Notes on an antibody Fv against the HigA family antidote protein

The target was the HigA family addiction module antidote protein from Synechococcales: MKTPELRDPATPGEGLDEEFLKPLGISAYKLCSETGLGQTQVGEIIKGRRRIADETDAALCKYLGLSRAYWRRMQISYDQRKKARKLRAIEDNIIPCAGPNLRKTKHELVGC
The starting binder was an antibody Fv, with heavy-chain residues marked H: and light-chain residues marked L:, each chain numbered sequentially: VH: EVQLVQSGAEVKKPGESLKISCKGSGYTSTFLAISWVRQMPGKGLEWMGFIDLIFSYTNYAPSFQGQVTISADKSISTAYLQWSSLKASDTAMYYCARGGVGIPLIKDASWGQGTLVTVSS VL: DIQMTQSPSSLSASVGDRVTITCRASQSIDNYLAWYQQKPGKAPKLLIYAASKLQSGVPSRFSGSGSGTDFTLTISSLQPEDFATYYCQQSYDFTATFGQGTKVEIK

Predicted starting complex, target first:
Amino acid sequence: MKTPELRDPATPGEGLDEEFLKPLGISAYKLCSETGLGQTQVGEIIKGRRRIADETDAALCKYLGLSRAYWRRMQISYDQRKKARKLRAIEDNIIPCAGPNLRKTKHELVGC
Amino acid sequence: EVQLVQSGAEVKKPGESLKISCKGSGYTSTFLAISWVRQMPGKGLEWMGFIDLIFSYTNYAPSFQGQVTISADKSISTAYLQWSSLKASDTAMYYCARGGVGIPLIKDASWGQGTLVTVSS
Amino acid sequence: DIQMTQSPSSLSASVGDRVTITCRASQSIDNYLAWYQQKPGKAPKLLIYAASKLQSGVPSRFSGSGSGTDFTLTISSLQPEDFATYYCQQSYDFTATFGQGTKVEIK
């Protein structure tokens, strides 16, 4: 047993397997057969070793009846939570040029 | 069979805080996303936002962003809608609903019974 | 945001009538459209999902059609229990939108 700093939250691929495929009784074989996704690709995604690209997102969303970009949005959410401290440090060093005076009138920005 | 049971009616004064709940039963952990929907007296349905309990991801309708907080406690299958400071214009029926936005589940779209919130002096 | 325009806002009809309600999206939403029925004092009930698929337990007199931007809910022979308000809802993006509703009243 090695330094298993287990990720929390789950990766999008772990969520796919645990919260969609297993409960619906969809095997990796059936998923691949019906979507055209590769078995190695799906296996790596489920294990959290491969990110979900736009083409894979589209296939999964269509197959599972989800809104387009569902998996991409979950990937972004996961990445941001994993890097929360780093992202905060970046933000803390930046002064906004388009602060609270920003308006959305005919796509015109105010304050810059 | 999936059931959503909401907390009881509330009568509050302007400026008070409030947290109402939506507890699910009969769920698998799969496809659990909870939306909140407002219906003002005599008016139509307004989607407020949702929480995806798989990834703890929230998204709000623009008009409700910053006005309410949607949260959840997955360990007790419960979603929450919270105001830090109620206004009289918050008087409405509030529904929770499973599925729909982001996760349009085919068979398990169910609604809670509603929570009436009345905000008056 | 995707706007959903529902028409008519209300209609009067008799038992046995064929009723048609339309919903238009401000941009293509593919088939990510649901129809709901709401009776006074009750939570909404899902009738149609994926634009045309009938939810379990919903009578076959209800049907949905359309894709892209234009959608239709049809009640082939209106029954007394069908007098209610009907809503469409898009689920294409992560910021959902309901139509404003159509009240179906007894004539």
């Amino acid at each position: 047993m090695k330094t298993p700093e287990l990720r929390d939250p789950a990766t999008p691929g772990e969520g796919l397997d645990e919260e969609f495929l297993k409960p619906l009784g969809i095997s990796a074989y059936k998923l691949c057969s019906e979507t055209g996704l590769g078995q190695t690709q799906v296996g790596e995604i489920i294990k959290g070793r491969r990110r979900i690209a736009d083409e894979t997102d589209a296939a999964l969303c269509k197959y599972l009846g989800l809104s387009r970009a569902y998996w991409r949005r979950m990937q972004i959410s996961y990445d941001q939570r994993k890097k929360a401290r780093k992202l905060r440090a970046i933000e803390d060093n930046i002064i906004p040029c388009a602060g609270p005076n920003l308006r959305k009138t005919k796509h015109e920005l105010v304050g810059c | 069979e999936v059931q959503l049971v909401q907390s009881g009616a509330e009568v509050k004064k302007p400026g008070e805080s409030l947290k109402i709940s939506c507890k699910g039963s009969g769920y698998t952990s799969t496809f659990l996303a909870i939306s909140w929907v407002r219906q003002m007296p005599g008016k139509g349905l307004e989607w407020m936002g949702f929480i995806d309990l798989i990834f703890s991801y929230t998204n709000y309708a623009p008009s409700f962003q910053g006005q309410v907080t949607i949260s959840a406690d997955k360990s007790i299958s419960t979603a929450y809608l919270q105001w830090s400071s109620l206004k009289a214009s918050d008087t409405a029926m509030y529904y929770c609903a499973r599925g729909g936005v982001g996760i349009p589940l085919i068979k398990d779209a169910s609604w809670g019974q509603g929570t009436l919130v009345t905000v008056s002096s | 945001d995707i706007q959903m325009t529902q028409s008519p806002s209300s209609l009067s009809a008799s038992v046995g009538d064929r009723v048609t309600i339309t919903c238009r999206a401000s941009q293509s939403i593919d088939n990510y459209l649901a129809w709901y029925q709401q009776k006074p004092g009750k939570a909404p009930k899902l009738l149609i999902y994926a634009a045309s698929k009938l939810q379990s337990g919903v009578p076959s007199r209800f049907s949905g059609s359309g894709s892209g931007t234009d959608f239709t809910l049809t009640i082939s022979s209106l029954q007394p229990e069908d007098f209610a308000t009907y809503y469409c809802q898009q689920s294409y993006d992560f910021t959902a939108t309901f139509g404003q509703g159509t009240k179906v009243e007894i004539k």
Every structure here, and every judgement that a change raised, lowered or preserved binding, came from computation and not from measurement.

The first variant carried H:T30S, H:D52A and L:Y92R, in the first and second heavy-chain loops and the third light-chain loop. With these three mutations, the predicted hold of the binder on the target loosened, and the incumbent stayed as it was. H:T30S was a small change, H:D52A removed a negative charge, and L:Y92R replaced an aromatic ring with a positive charge. The model could not place either binder reliably, so no contacts explain the loss, and the three mutations cannot be separated.

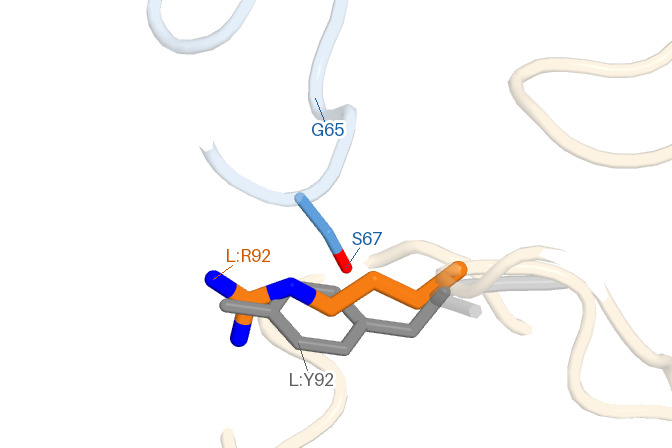
L:Y92R, with the old side chain in gray, the new one in orange and target residues G65 and S67 in blue. Each close-up shows one of several predicted models, with close polar atoms joined by dashes; the text counts only contacts that most of the models share.

The next variant changed only H:Y57E, in the second heavy-chain loop. From what the model said, H:Y57E likely diminished binding, and the incumbent was kept. The mutation exchanged a large aromatic side chain, able both to pack and to hydrogen bond, for a smaller, negatively charged one. Losing the ring may have been the cost, but neither pose was dependable enough to show it.

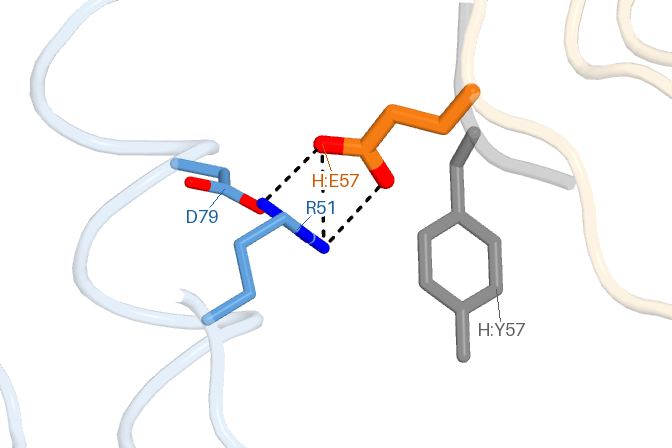
H:Y57E, drawn with target residues R51 and D79.

It was H:F55W with L:D30L that was evaluated next, and the resulting binder was predicted to be looser on the target than the incumbent, which remained. H:F55W, in the second heavy-chain loop, kept an aromatic side chain but made it bulkier. L:D30L, in the first light-chain loop, replaced an acid with a greasy residue. Since the poses were again unreliable, the result could not be traced to contacts or assigned to one mutation.

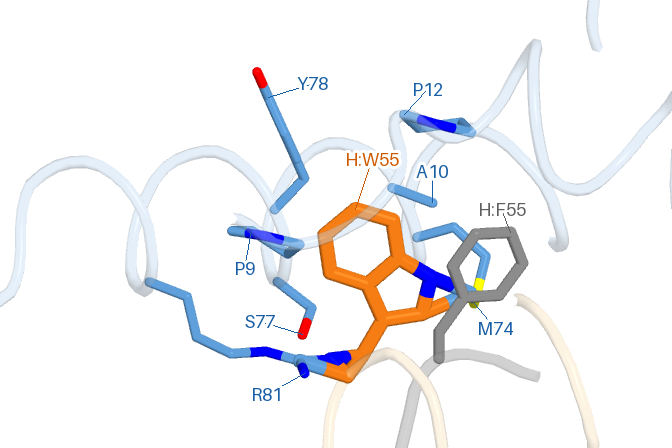
H:F55W, drawn with target residues that include P12, M74 and R81.

Scored next were H:I54K, L:S91I and L:Y92S. Computed verdict: loss, so none was carried forward. H:I54K put a positive charge where a hydrophobic side chain had been, L:S91I did roughly the reverse by replacing a small polar residue with a greasy one, and L:Y92S removed an aromatic ring. Any of these could have hurt. Without a trustworthy pose, the contacts don't say which.

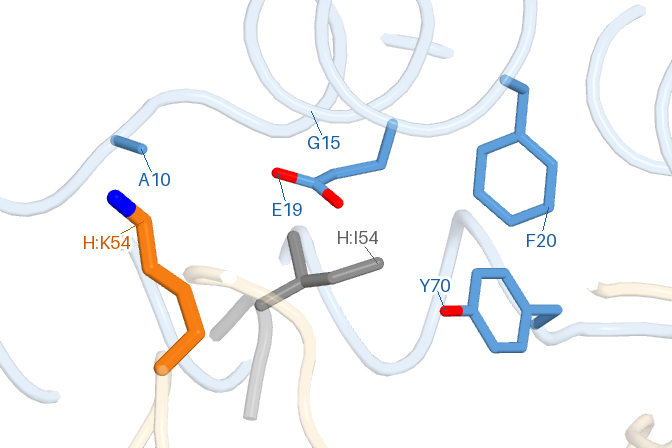
H:I54K, drawn with target residues that include G15, E19, F20 and Y70.

The next variant joined H:P104G, in the third heavy-chain loop, to L:Y92W, in the third light-chain loop. With this pair, the predicted hold of the binder on the target tightened greatly, and the variant became the incumbent. A believable pose now appeared. The backbone of H:G104 hydrogen bonded to target S67, while L:W92 paired backbone to backbone with target R68 and packed against it. Glycine's flexibility and tryptophan's broad surface may both have helped, but the two were never tested apart.

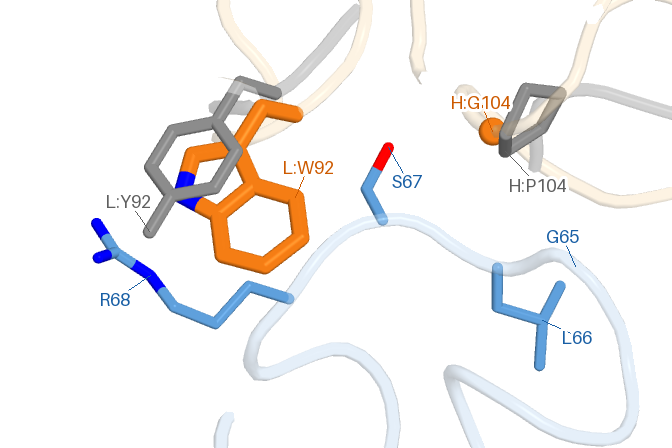
H:P104G and L:Y92W, drawn with target residues G65, L66, S67 and R68.

H:L105R, beside the new glycine, was then tried on that incumbent. From what the model said, H:L105R likely diminished binding, and leucine was kept. Both side chains packed on target G65, and the backbone pairing with G65 survived. The arginine even added a hydrogen bond to the backbone of target K62. Placing a positive charge near that lysine may have been unfavorable. Further away, contacts from H:I54 and H:F55 to target P9, and from H:S56 to target D8, disappeared, while the backbone of H:F55 gained a hydrogen bond to target R81.

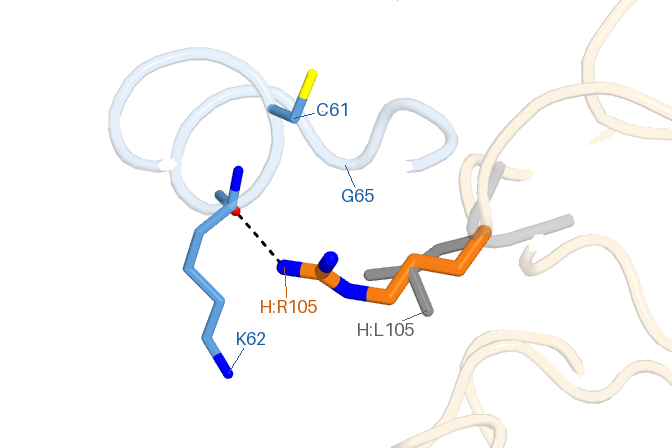
H:L105R, drawn with target residues C61, K62 and G65.

It was L:Y32Q, in the first light-chain loop, that was evaluated next, and the resulting binder was predicted to be far looser on the target than the incumbent, which stood. L:Y32 had packed on target L66 and used its side chain to hydrogen bond to that residue's backbone. With glutamine, the model lost its confident pose. Glutamine can still hydrogen bond but has no aromatic ring, so the ring was probably important here.

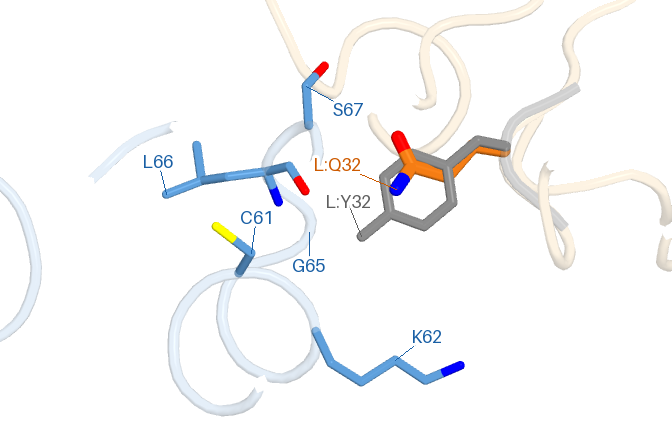
L:Y32Q, drawn with target residues that include C61, G65 and L66.

Scored next were H:F31I, H:Y57L and L:S91A. Computed verdict: a large loss, and all three were dropped. In the incumbent, H:F31 packed on target F20 and Y70, H:Y57 hydrogen bonded to target R73 and packed on M74, and the backbone of L:S91 hydrogen bonded to S67. None of these contacts could be placed confidently in the variant. Two aromatic rings had gone at once, which plausibly contributed, but the individual shares are unknown.

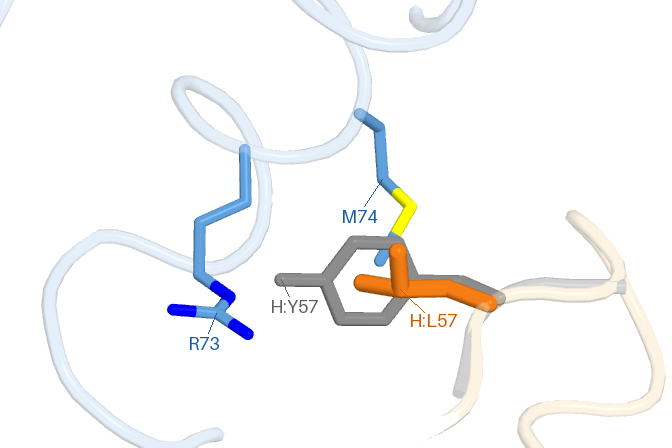
H:Y57L, drawn with target residues R73 and M74.

The next variant changed only H:N59H, at the edge of the second heavy-chain loop. With H:N59H, the predicted hold of the binder on the target tightened, and histidine was carried forward. The contacts don't clearly explain why: asparagine and histidine alike made only marginal contact with target R73. Elsewhere, H:D52 gained packing on target M74 and L:Y32 gained packing on G65, while H:I103 lost a backbone pairing with S67.

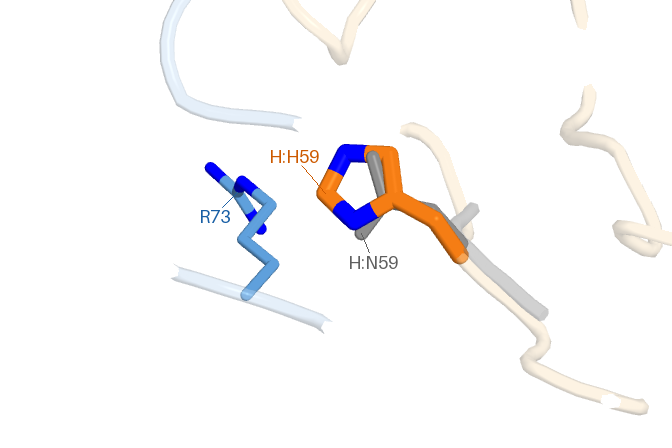
H:N59H, drawn with target residue R73.

H:L32R and H:D52Y were then introduced together. From what the model said, this pair likely diminished binding by a wide margin, and neither was retained. H:L32 had made no lasting contact, whereas H:R32 formed a salt bridge with target E19. H:D52 had hydrogen bonded to target Y70 and packed on Y70 and M74; H:Y52 packed on F20 and Y70 but lost the hydrogen bond. The new salt bridge evidently did not make up for the pair's other effects, perhaps including the loss of the acid at H:52.

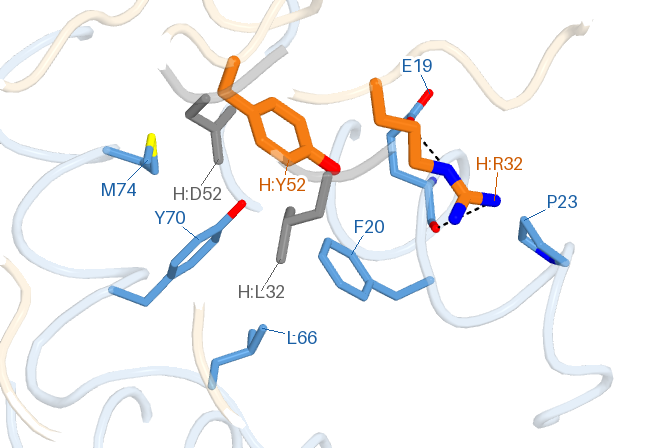
H:L32R and H:D52Y, drawn with target residues that include E19, F20, Y70 and M74.

It was H:D52W, H:I54L and H:L105S that were evaluated together next, and the resulting binder was predicted to be far looser on the target than the incumbent, which stayed. Before the change, H:D52 bonded to target Y70, H:I54 packed on P9, E19 and F20, and H:L105 paired with and packed on G65. Afterwards no confident pose remained. Tryptophan is much larger than aspartate and carries no charge, so it may have fitted poorly, but three mutations made at once leave the cause open.

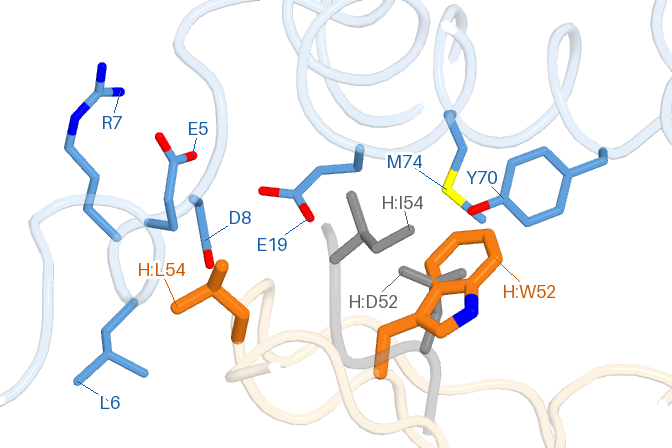
H:D52W and H:I54L, drawn with target residues that include E19, Y70 and M74.

Scored next were H:Y27R, L:D30E and L:Y32M. Computed verdict: loss, and the incumbent was unchanged. H:Y27 had only grazed target K2, and its arginine replacement made no lasting contact. L:D30E exchanged one acid for another and kept the salt bridge with target K62. L:Y32M retained packing on L66 but lost packing on G65 and the side-chain hydrogen bonds to the backbones of C61 and L66. Methionine is greasy but cannot replace tyrosine's polar hydroxyl, a likely part of the loss.

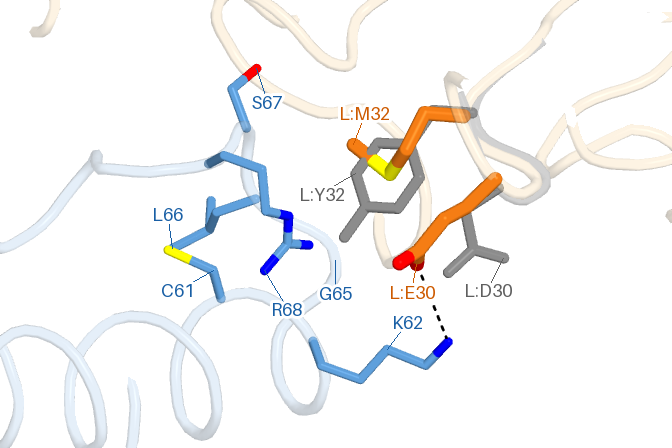
L:D30E and L:Y32M, drawn with target residues that include K62, G65 and L66.

The next variant paired H:H59R with L:Y32V. With these two mutations, the predicted hold of the binder on the target loosened greatly, and both were discarded. H:H59 had barely met target R73, while L:Y32 had hydrogen bonded to the backbones of C61 and L66 and packed on G65 and L66. The variant had no confident pose. Valine offers neither a ring nor a polar group, which may account for much of the damage, though arginine's share was not isolated.

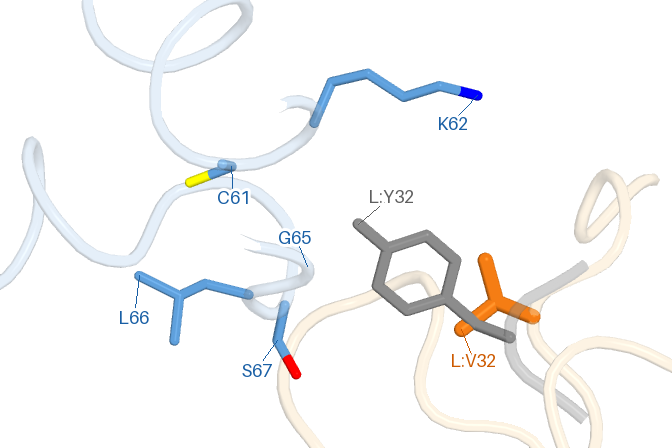
L:Y32V, drawn with target residues that include C61, G65 and L66.

H:L32W, H:F55R and L:S91A came next as a set. From what the model said, the set likely diminished binding severely, and the incumbent was kept. H:F55 had packed on target P9, P12, G15, Y70, W71 and M74. H:R55 formed a salt bridge with E19 but packed only on E19 and M74, so lost hydrophobic contact is a reasonable suspect. H:W32 made no steady contact, and L:A91 kept its hydrogen bond to S67, as a backbone contact can when a side chain changes.

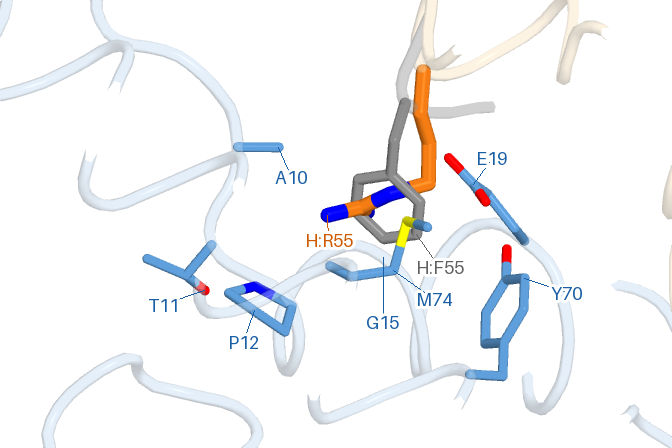
H:F55R, drawn with target residues that include P12, G15, E19, Y70 and M74.

It was H:S56Y with L:Y32S that was evaluated next, and the resulting binder was predicted to be looser on the target than the incumbent, which remained. H:S56 had hydrogen bonded to target D8, but H:Y56 found no lasting contact. L:S32 lost all of tyrosine's contacts with C61, G65 and L66. Serine keeps a hydroxyl but lacks the ring and the reach, a probable reason for some of the loss. The part played by H:S56Y is unclear.

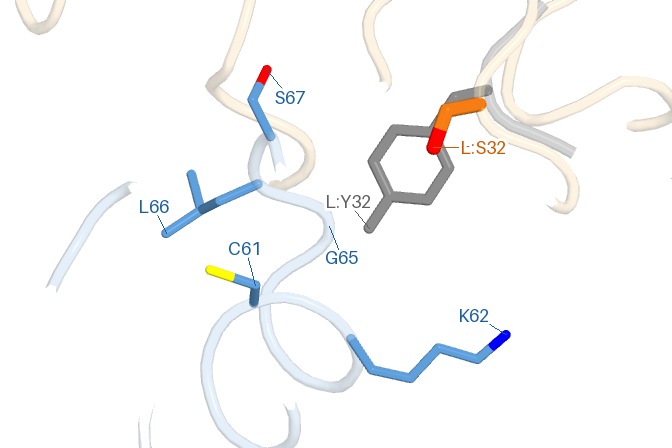
L:Y32S, drawn with target residues that include C61, G65 and L66.

Scored next was H:S56D alone. Computed verdict: neutral, and the incumbent kept its serine. The hydrogen bond to target D8 vanished, plausibly because two acids repel each other, and the nearby H:K74 lost its salt bridge with D8. Packing on P9 by H:I54 and H:F55 went too. In exchange, the backbones of H:D56 and H:F55 both hydrogen bonded to target R81. The gains and losses appeared to balance.

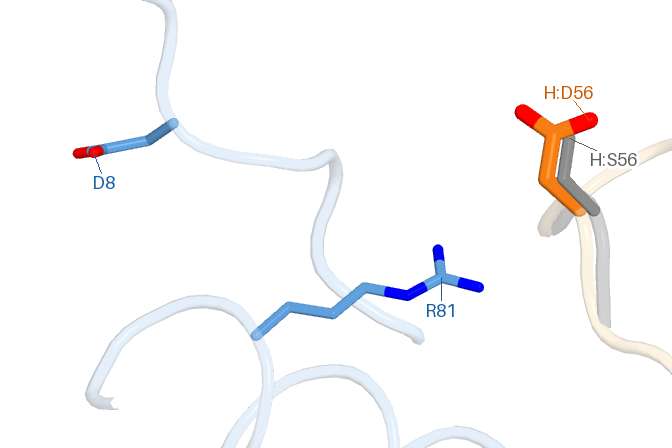
H:S56D, drawn with target residues D8 and R81.

The next variant combined H:I54F, H:L105Q and H:I106H. With this trio, the predicted hold of the binder on the target tightened, and all three mutations were carried forward. H:I54 had packed on target P9, E19 and F20; H:F54 packed on A10, E14, G15, E18 and E19. H:Q105 kept both the backbone pairing with G65 and the packing on it, while H:H106 lost a faint touch on G65. The wider reach of phenylalanine is a plausible contributor, but the trio was not taken apart. H:D52 gave up its packing on Y70 and M74.

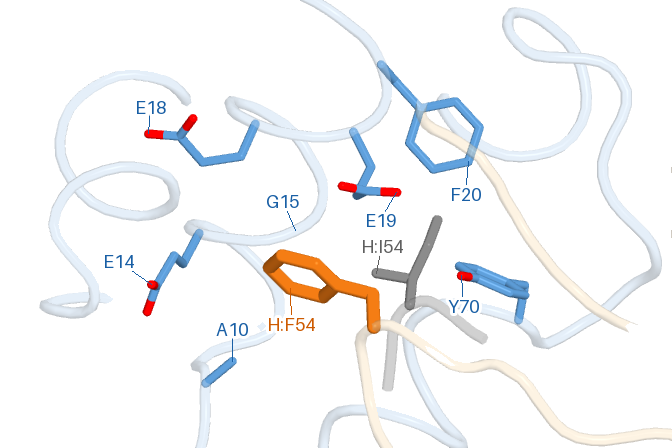
H:I54F, drawn with target residues that include A10, E14, G15, E18 and E19.

That variant was the overall best, predicted to bind far more tightly than the starting design. It carried H:I54F, H:N59H, H:P104G, H:L105Q, H:I106H and L:Y92W: VH: EVQLVQSGAEVKKPGESLKISCKGSGYTSTFLAISWVRQMPGKGLEWMGFIDLFFSYTHYAPSFQGQVTISADKSISTAYLQWSSLKASDTAMYYCARGGVGIGQHKDASWGQGTLVTVSS VL: DIQMTQSPSSLSASVGDRVTITCRASQSIDNYLAWYQQKPGKAPKLLIYAASKLQSGVPSRFSGSGSGTDFTLTISSLQPEDFATYYCQQSWDFTATFGQGTKVEIK

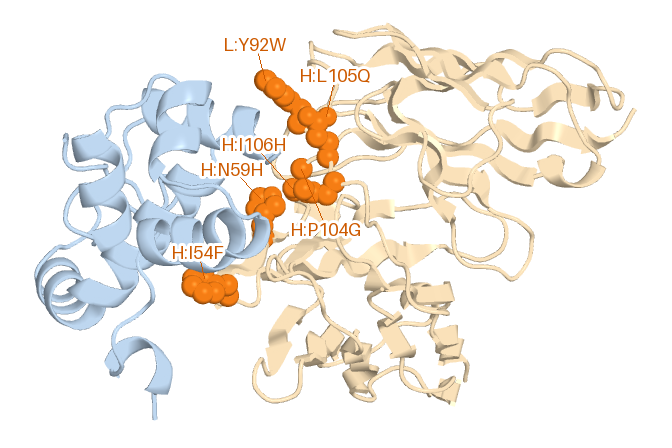
The whole final complex, with the target in pale blue, the binder in pale orange and the side chains that differ from the start as orange spheres.

What do the predictions favor against this target? The clearest lesson is tyrosine at L:32, which packs on G65 and L66 and hydrogen bonds to the backbone there. Glutamine failed alone, and methionine, valine and serine all sat in losing combinations. Tyrosine is also favored at H:57, against R73, M74 and S77: glutamate lost alone, and leucine lost in company.

Phenylalanines at H:31 and H:55 suit the greasy surface around F20, P12, Y70, W71 and M74, though their replacements were never tested alone. A large aromatic at H:54 and tryptophan at L:92 appeared in improved variants, again with partners. Acids look suitable at H:52, facing Y70, and at L:30, facing K62. Glycine at H:104 and an uncharged residue at H:105 accompany backbone bonds to S67 and G65, although serine at H:105 was in a losing trio. Histidine at H:59 helped alone, for reasons the contacts leave unclear, and H:56 tolerated aspartate.

The main thing to avoid is added positive charge. Every variant that introduced an arginine or lysine was predicted to be looser, even when a new salt bridge with E19 formed, though only H:L105R was tested alone.